The binder covered a patch of β-strands and adjoining loops on UreE, a urease accessory protein from Mycobacteriales. This surface mixed small and aliphatic side chains with threonines and charged residues.

The target sequence was: MEATTILGDATDPQYAHRQIDTVRIPWGDARKHRQVLTTLAGHELTVNLPRGTFLSEGAVIADDGTTIVVVTRPPEDAVVMDFADNVGVDAIRRALVFGYILGNQHAPLEVSAEQLRTPLMTSAHAAEQMLRDLHLNARVDAVALAAHGWTNTSADHHHTHGTSHPHGHGHGH

The starting design, a helical minibinder of 76 residues, was: SKNEEAKKELREIVLEKAKEYKEKKDKGEKVKTEELFQIQLKFLIKRKFNANGEGSPKITKEEEEEMLEEAKKIIQ

Folding the sequences together gives this model.
């Protein structure tokens, strides 16, 4: 089967009675607009989307009338920081230093109401050493990295807020 | 609160579906793999929460993961 467009989101009511098959696409592969994948049910899928397409978690990329194929995120090793465990001025300061280090590495960042998550850019051992060096109350864990809007912290291309709602198609800066 | 009642109802639906899956599997009926069943549940949770629109009870990513983990224990 071939995916040439994103058909919708798996939470749309039109899909409420579909069976769900999936392709597991790590966060780092979400911008690969051309790739060959095997679905979890064992079907071959050729992705041939327009350049610049992002494969968000929940995206429906195939529908045969009975079964939809949905993009999901497998767990990946990441630093996880729970906000409930990091209260007070010193915790805020350490988290800001950590964020600065991540920005310098161009590391993606996912922020929810309760947690910060960032995929490892190094080995788990090196990440754990950095956490110890910063005295950061955080851990390395295998988690899904679903968010797009916080994933690129390059300082060059965002004075207004386009992280969750892309406006223009300027490349980058 | 109304949010906690809605979450409780959603949790009951999730666990009921896990029990139905387990019963069919134990009877030798053809069922989807456990991983595909978990993915189906995940999007059931997300769809039920989104269908209520603004003012709907929020479910955190962590709460979603807890419901899925509880369902996983039932189907094993």
């Amino acid at each position: 089967m071939e995916a040439t467009t994103i058909l919708g989101d798996a939470t749309d009511p039109q899909y409420a009675h579909r069976q769900i098959d999936t392709v597991r696409i790590p966060w780092g592969d979400a911008r690969k607009h051309r790739q060959v994948l095997t679905t979890l049910a064992g079907h071959e899928l050729t992705v041939n989307l327009p350049r610049g397409t992002f494969l968000s978690e929940g995206a429906v990329i195939a529908d045969d009338g009975t079964t939809i194929v949905v993009v999901t995120r497998p767990p990946e090793d990441a630093v996880v920081m729970d906000f409930a465990d990091n209260v007070g001025v010193d915790a805020i300061r350490r988290a800001l230093v950590f964020g600065y280090i991540l920005g310098n590495q161009h590391a993606p960042l996912e922020v929810s109401a309760e947690q910060l998550r960032t995929p490892l850019m190094t080995s788990a051992h090196a990440a754990e050493q950095m956490l110890r060096d910063l005295h950061l109350n955080a851990r390395v864990d295998a988690v899904a990295l679903a968010a797009h809007g916080w994933t690129n912290t390059s300082a060059d291309h965002h004075h207004t807020h386009g992280t969750s709602h892309p406006h223009g198609h300027g490349h980058g800066h | 609160s109304k949010n906690e009642e809605a979450k409780k109802e959603l949790r009951e639906i999730v666990l009921e579906k896990a029990k139905e899956y387990k019963e069919k599997k134990d009877k030798g009926e053809k069922v989807k793999t456990e991983e595909l069943f978990q993915i189906q549940l995940k999007f059931l949770i997300k769809r039920k929460f989104n269908a209520n629109g603004e003012g709907s009870p929020k479910i955190t990513k962590e709460e979603e993961e807890e419901m899925l983990e509880e369902a996983k224990k039932i189907i094993q």

Every structure and every change in binding described here was predicted by a computational model, and none was measured. Each variant was made from, and compared with, the best design so far, called the template.

At the start, the binder's second helix made most of the contacts. Its Phe43 lay against the target's Ala10, Ile20, Gly58, Val70 and Thr72, with Gln40 and Arg47 bonding to target backbone on either side. The third helix approached the target's Arg117.

The first variant, K46A with R47A, ranked far lower. In the second helix, Lys46 had only grazed the target's Thr11, whereas Arg47 had hydrogen-bonded to the backbone of Ala10 and rested on Thr11 and Ala16. The variant could not be placed reliably on the target. Alanine has neither arginine's reach nor its side-chain donors, so position 47 was the likelier cause, although the changes were not separated.

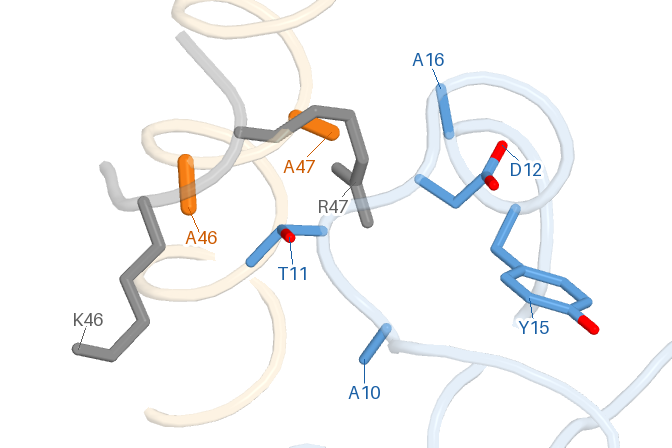
R47A and K46A near the target's Ala10, Thr11 and Ala16, with old side chains gray, new ones orange and target residues blue. The close-ups each come from a single predicted structure, whose polar contacts are dashed; the text counts only contacts that most of the models share.

R47F with E62Q also ranked far below the template, and its binding mode was uncertain. Glu62, in the third helix, had made no lasting contact. Phenylalanine kept bulk at position 47 but could not donate a hydrogen bond to the target's Ala10, which suggested that size alone was no substitute for arginine.

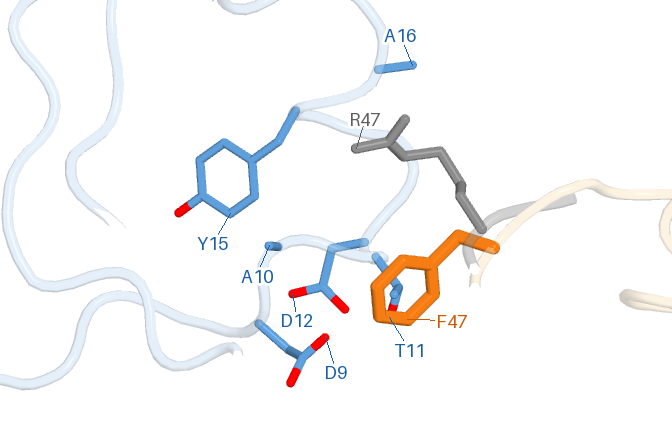
R47F, laid onto the template's pose, beside the target's Ala10, Thr11 and Ala16.

N50Y with E62S left the ranking about level, and the template stayed. The hydrogen bond from Asn50 to the target's Thr11 gave way to packing by the tyrosine. Ser62 bonded to the target's Glu114, as did the binder's Thr60 and the backbone of Lys61. These extra bonds brought no predicted gain, perhaps because exposed polar groups are already well satisfied by water.

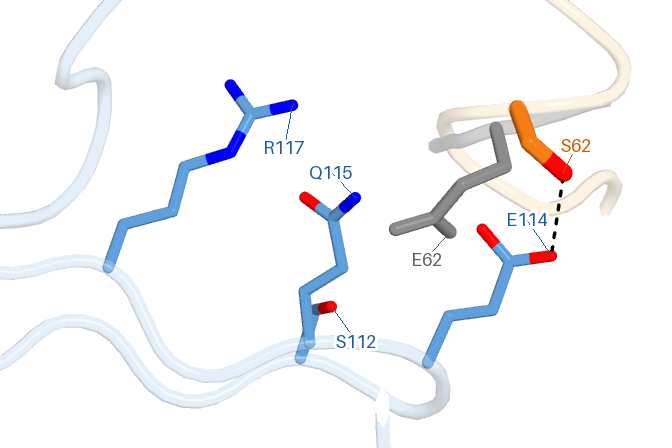
E62S beside the target's Ser112, Glu114, Gln115 and Arg117.

With E35Y and L36W, the design ranked lower. Early in the second helix, Glu35 had formed a salt bridge with the target's Arg24 and leaned on Leu40, while Leu36 had packed against Leu40 and Ala41. No dependable pose emerged for the variant. The aromatic rings may have crowded this edge, and tyrosine also gave up the charge that complemented Arg24.

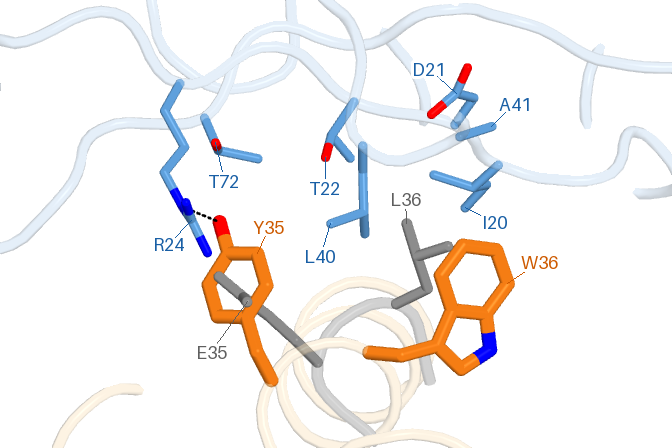
L36W and E35Y near the target's Arg24, Leu40 and Ala41.

Combining K32L with K46N sent the design far down the ranking. Lys32, in a binder loop, had hydrogen-bonded to the target's Gln19, which a leucine side chain cannot do, and Lys46 had hardly met the target. The variant had no well-defined placement, and such modest contacts did not explain so large a fall.

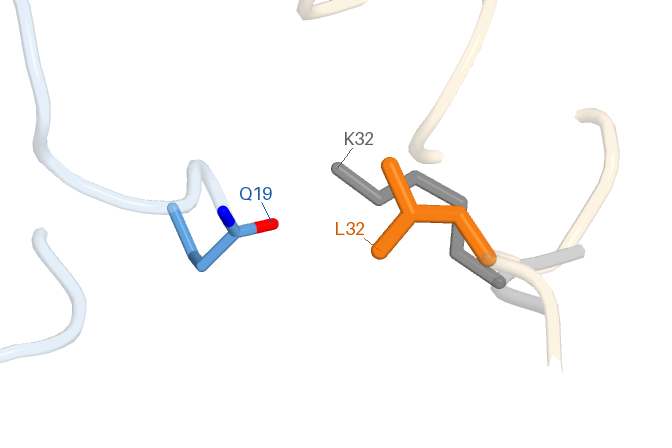
K32L, overlaid on the template's pose, next to the target's Gln19.

Q40V, again with K46N, ranked far lower as well. Gln40 had hydrogen-bonded to the target backbone at Arg18 and Ile20 and packed against Gln19 and Ile20. Valine is shorter, lacks the amide and sits poorly in helices, which could account for the unsettled pose. However, K46N had also been present in the previous fall, so valine could not be singled out.

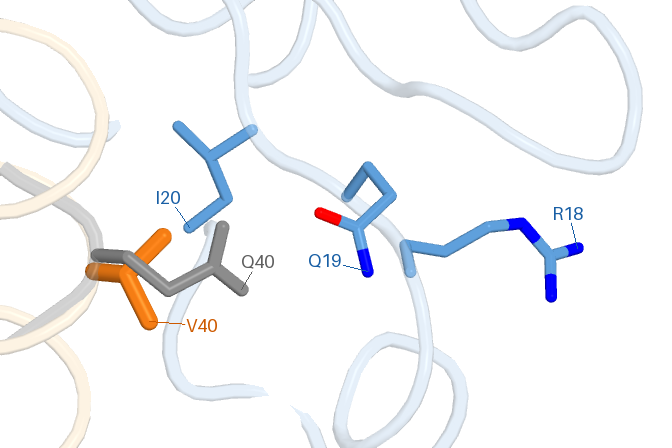
Q40V, superimposed on the template's pose, with the target's Arg18, Gln19 and Ile20.

The variant carrying E35Y, K42R and E62Q ranked well beneath the template, a large drop, and found no convincing position on the target. Tyrosine again removed the partner of the target's Arg24. Lys42 had paired with the target's Glu57, and arginine kept the charge but changed its shape and reach. Position 62 had offered no steady contact to lose, so suspicion fell mainly on the second helix.

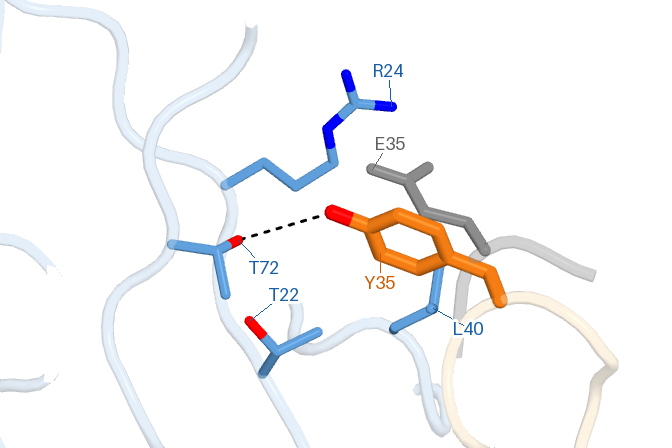
E35Y among the target's Thr22, Arg24, Leu40 and Thr72.

K61Q with E62L ranked higher and became the template. Lys61 had held a positive charge close to the target's Arg117, whereas neutral Gln61 only brushed that region. Leu62 packed against the target's Glu114 and Gln115, and the binder's Thr60 gained a hydrogen bond to Glu114. Relief of repulsion and new packing were both plausible contributors. Even polar side chains have methylene groups on which a leucine can rest.

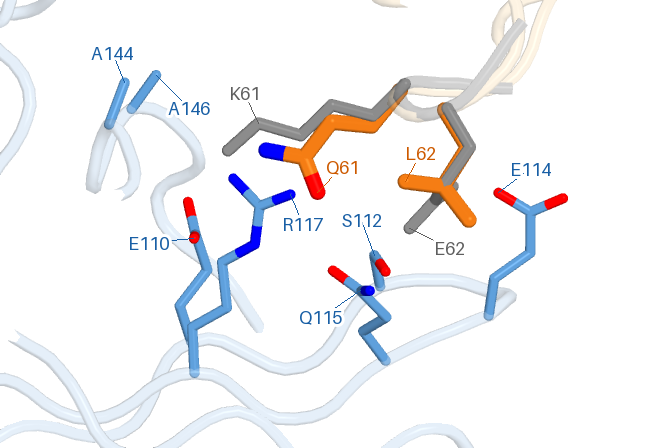
K61Q and E62L facing the target's Glu114, Gln115 and Arg117.

Adding I13E, I39D and N52G raised the ranking again, and all were carried forward. Position 13 in the first helix and position 52 in a loop had no steady target contact before or after. Ile39 had packed on the target's Thr22 and Thr72. Asp39 still rested on Thr22, but also hydrogen-bonded to it and formed a salt bridge with Arg24, so a short acid appeared to suit this polar stretch of strand.

Nearby, the binder's Glu35 gained packing and a backbone hydrogen bond with the target's Arg24, and Lys42 bonded to Thr72. The Lys32 bond to Gln19 and the Arg47 packing on Ala16 were lost. Asp39 offered the most direct explanation, though it was not tested alone.

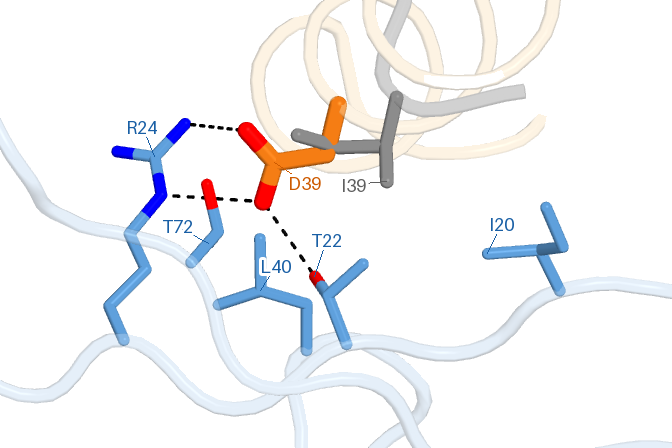
I39D beside the target's Thr22, Arg24 and Thr72.

D39W, K42R and L62S together ranked far lower. Trp39 packed on the target's Thr22 and Thr72 but gave up the aspartate's hydrogen bond and salt bridge. Arg42 kept neither of the lysine's links to Glu57 and Thr72, and Ser62 merely skimmed Glu114 where leucine had packed. The binder's Glu35 also lost its hold on Arg24, and Gln40 its packing on Ile20. With losses so widespread, no single substitution could be blamed.

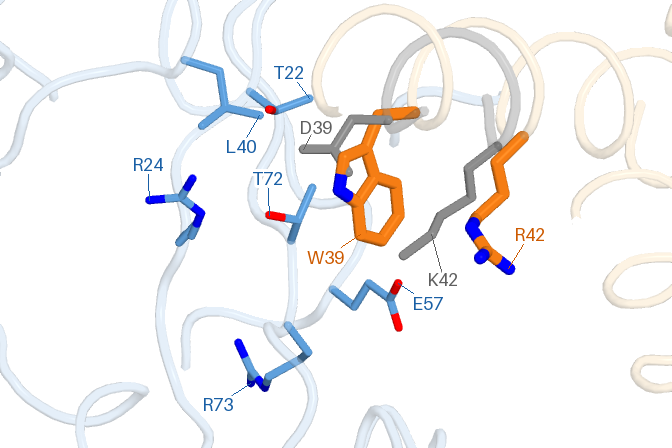
D39W and K42R near the target's Thr22, Arg24, Glu57 and Thr72.

A far lower rank also followed Q40E, R47N and E65K, with no trustworthy pose. In this template, Gln40 bonded to the target backbone at Ile20, Arg47 to that of Ala10, Tyr15 and Arg18, and Glu65 of the third helix paired with Arg117. Charged glutamate cannot donate hydrogen bonds as glutamine does, asparagine probably fell short of the loop, and lysine would face a like charge. Any of these could have mattered.

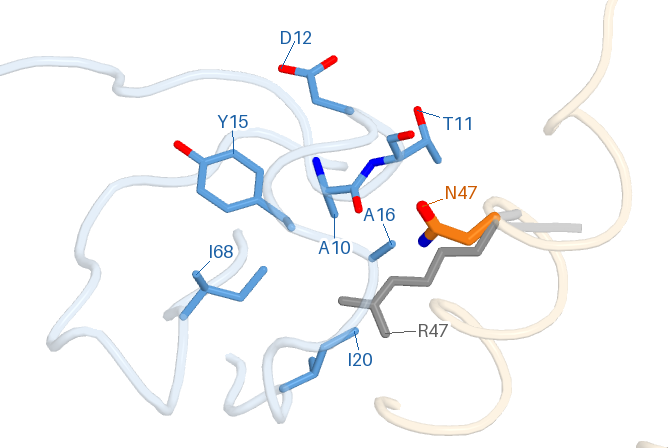
R47N, placed on the template's pose, near the target's Ala10, Tyr15 and Ile20.

K46R with N50A ranked about the same, so neither was kept. Lys46 had by now formed a salt bridge with the target's Glu57, and arginine preserved it. Ala50 packed on Thr11, which Asn50 had come to touch only lightly. The binder's Glu64 also no longer sat close to the like-charged Glu57, but the net predicted effect was negligible.

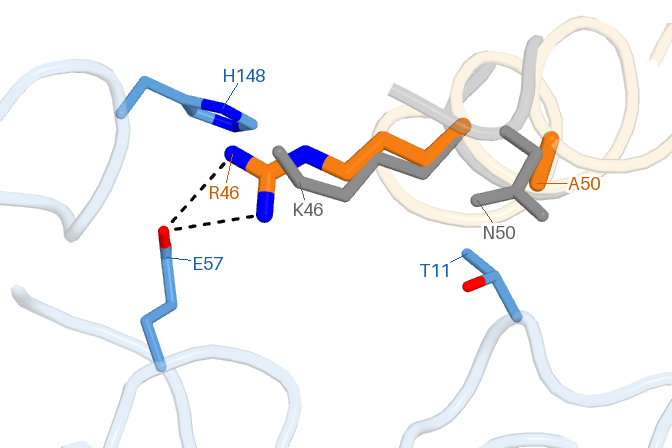
K46R and N50A with the target's Thr11 and Glu57.

Pairing F49A with N50A produced a higher rank and a new template. Ala50 again packed on the target's Thr11, while position 49 had no steady contact as either residue. Since N50A had brought no gain alongside K46R, the contacts did not fully explain the result. Removing the phenylalanine may have helped indirectly, or Arg46 may have masked a benefit of Ala50.

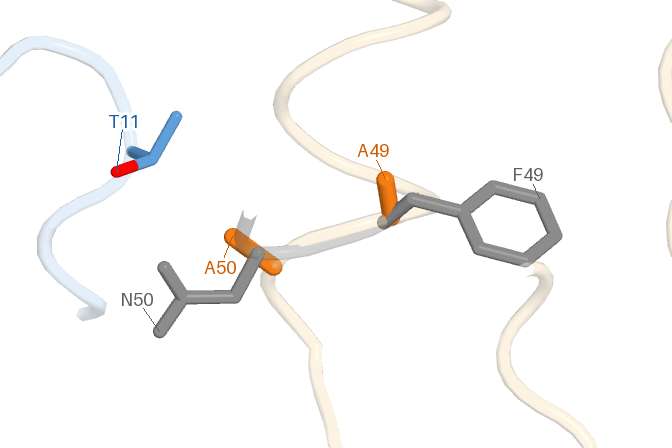
N50A and F49A near the target's Thr11.

Q40R with F43Y ranked far lower and left the pose unresolved. Phe43 had nestled among the target's Ala10, Ile20, Thr22, Gly58, Val70 and Thr72, where an added hydroxyl might find neither room nor a partner. Arginine was perhaps too long to reproduce the bond from Gln40 to the Ile20 backbone.

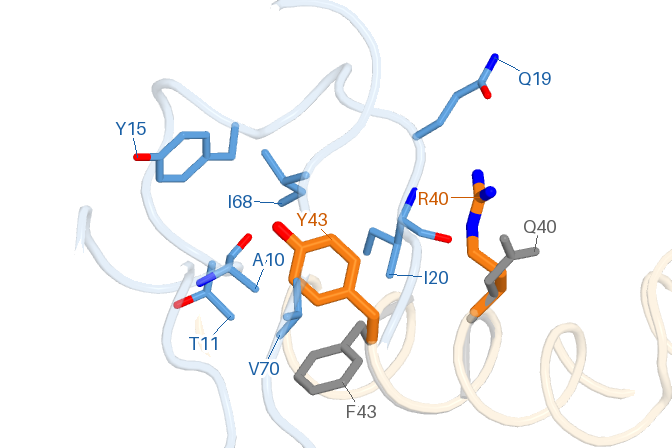
F43Y and Q40R, laid over the template's pose, near the target's Ala10, Ile20 and Val70.

Q40Y with F43M likewise fell far below the template, without a credible placement. Methionine is hydrophobic but lacks the broad, rigid face that Phe43 had presented to the target, and tyrosine replaced the amide that had bonded to Ile20. Because both positions changed together again, their contributions stayed entangled.

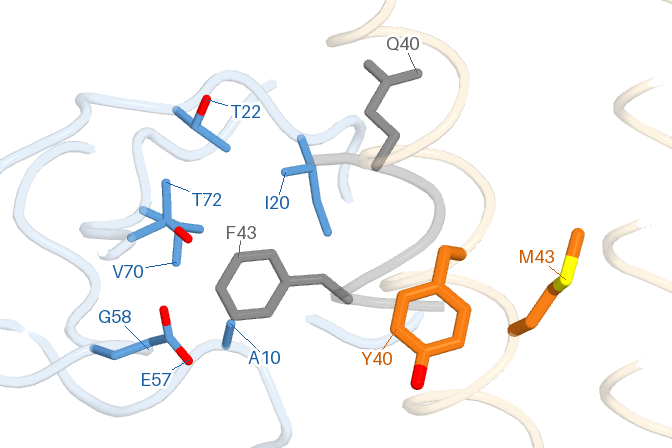
F43M and Q40Y, set on the template's pose, among the target's Ile20, Thr22, Val70 and Thr72.

The best design overall carried I13E, I39D, F49A, N50A, N52G, K61Q and E62L. It ranked far higher than the start, and its interface was predicted with confidence.

Its sequence was: SKNEEAKKELREEVLEKAKEYKEKKDKGEKVKTEELFQDQLKFLIKRKAAAGGEGSPKITQLEEEEMLEEAKKIIQ

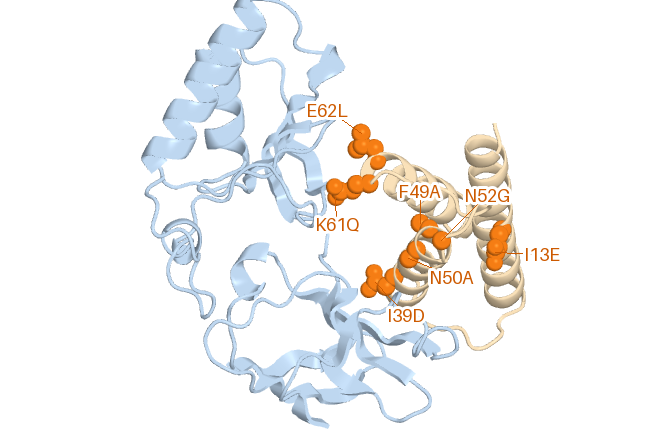
The whole final complex, with the target pale blue, the binder pale orange and side chains that differ from the start as orange spheres.

The predictions favored a second helix with Phe43 on the target's largely nonpolar patch around Ile20 and Val70, flanked by Gln40 and Arg47 bonding to target backbone. Around this core, they favored Leu36 against the target's Leu40 and Ala41, acids at positions 35 and 39 near Arg24, lysine at 42 and a positive residue at 46 facing Glu57, and small alanines at 49 and 50, the latter against Thr11. In the third helix, they favored neutral Gln61 and acidic Glu65 near the target's Arg117, with Leu62 on Glu114 and Gln115.

The changes to avoid, judged only from combined substitutions, were replacing Gln40, Phe43 or Arg47, putting bulky aromatics at 35, 36 or 39, swapping Lys42 for arginine, shortening Lys46 to a neutral residue, and placing positive charge beside the target's Arg117.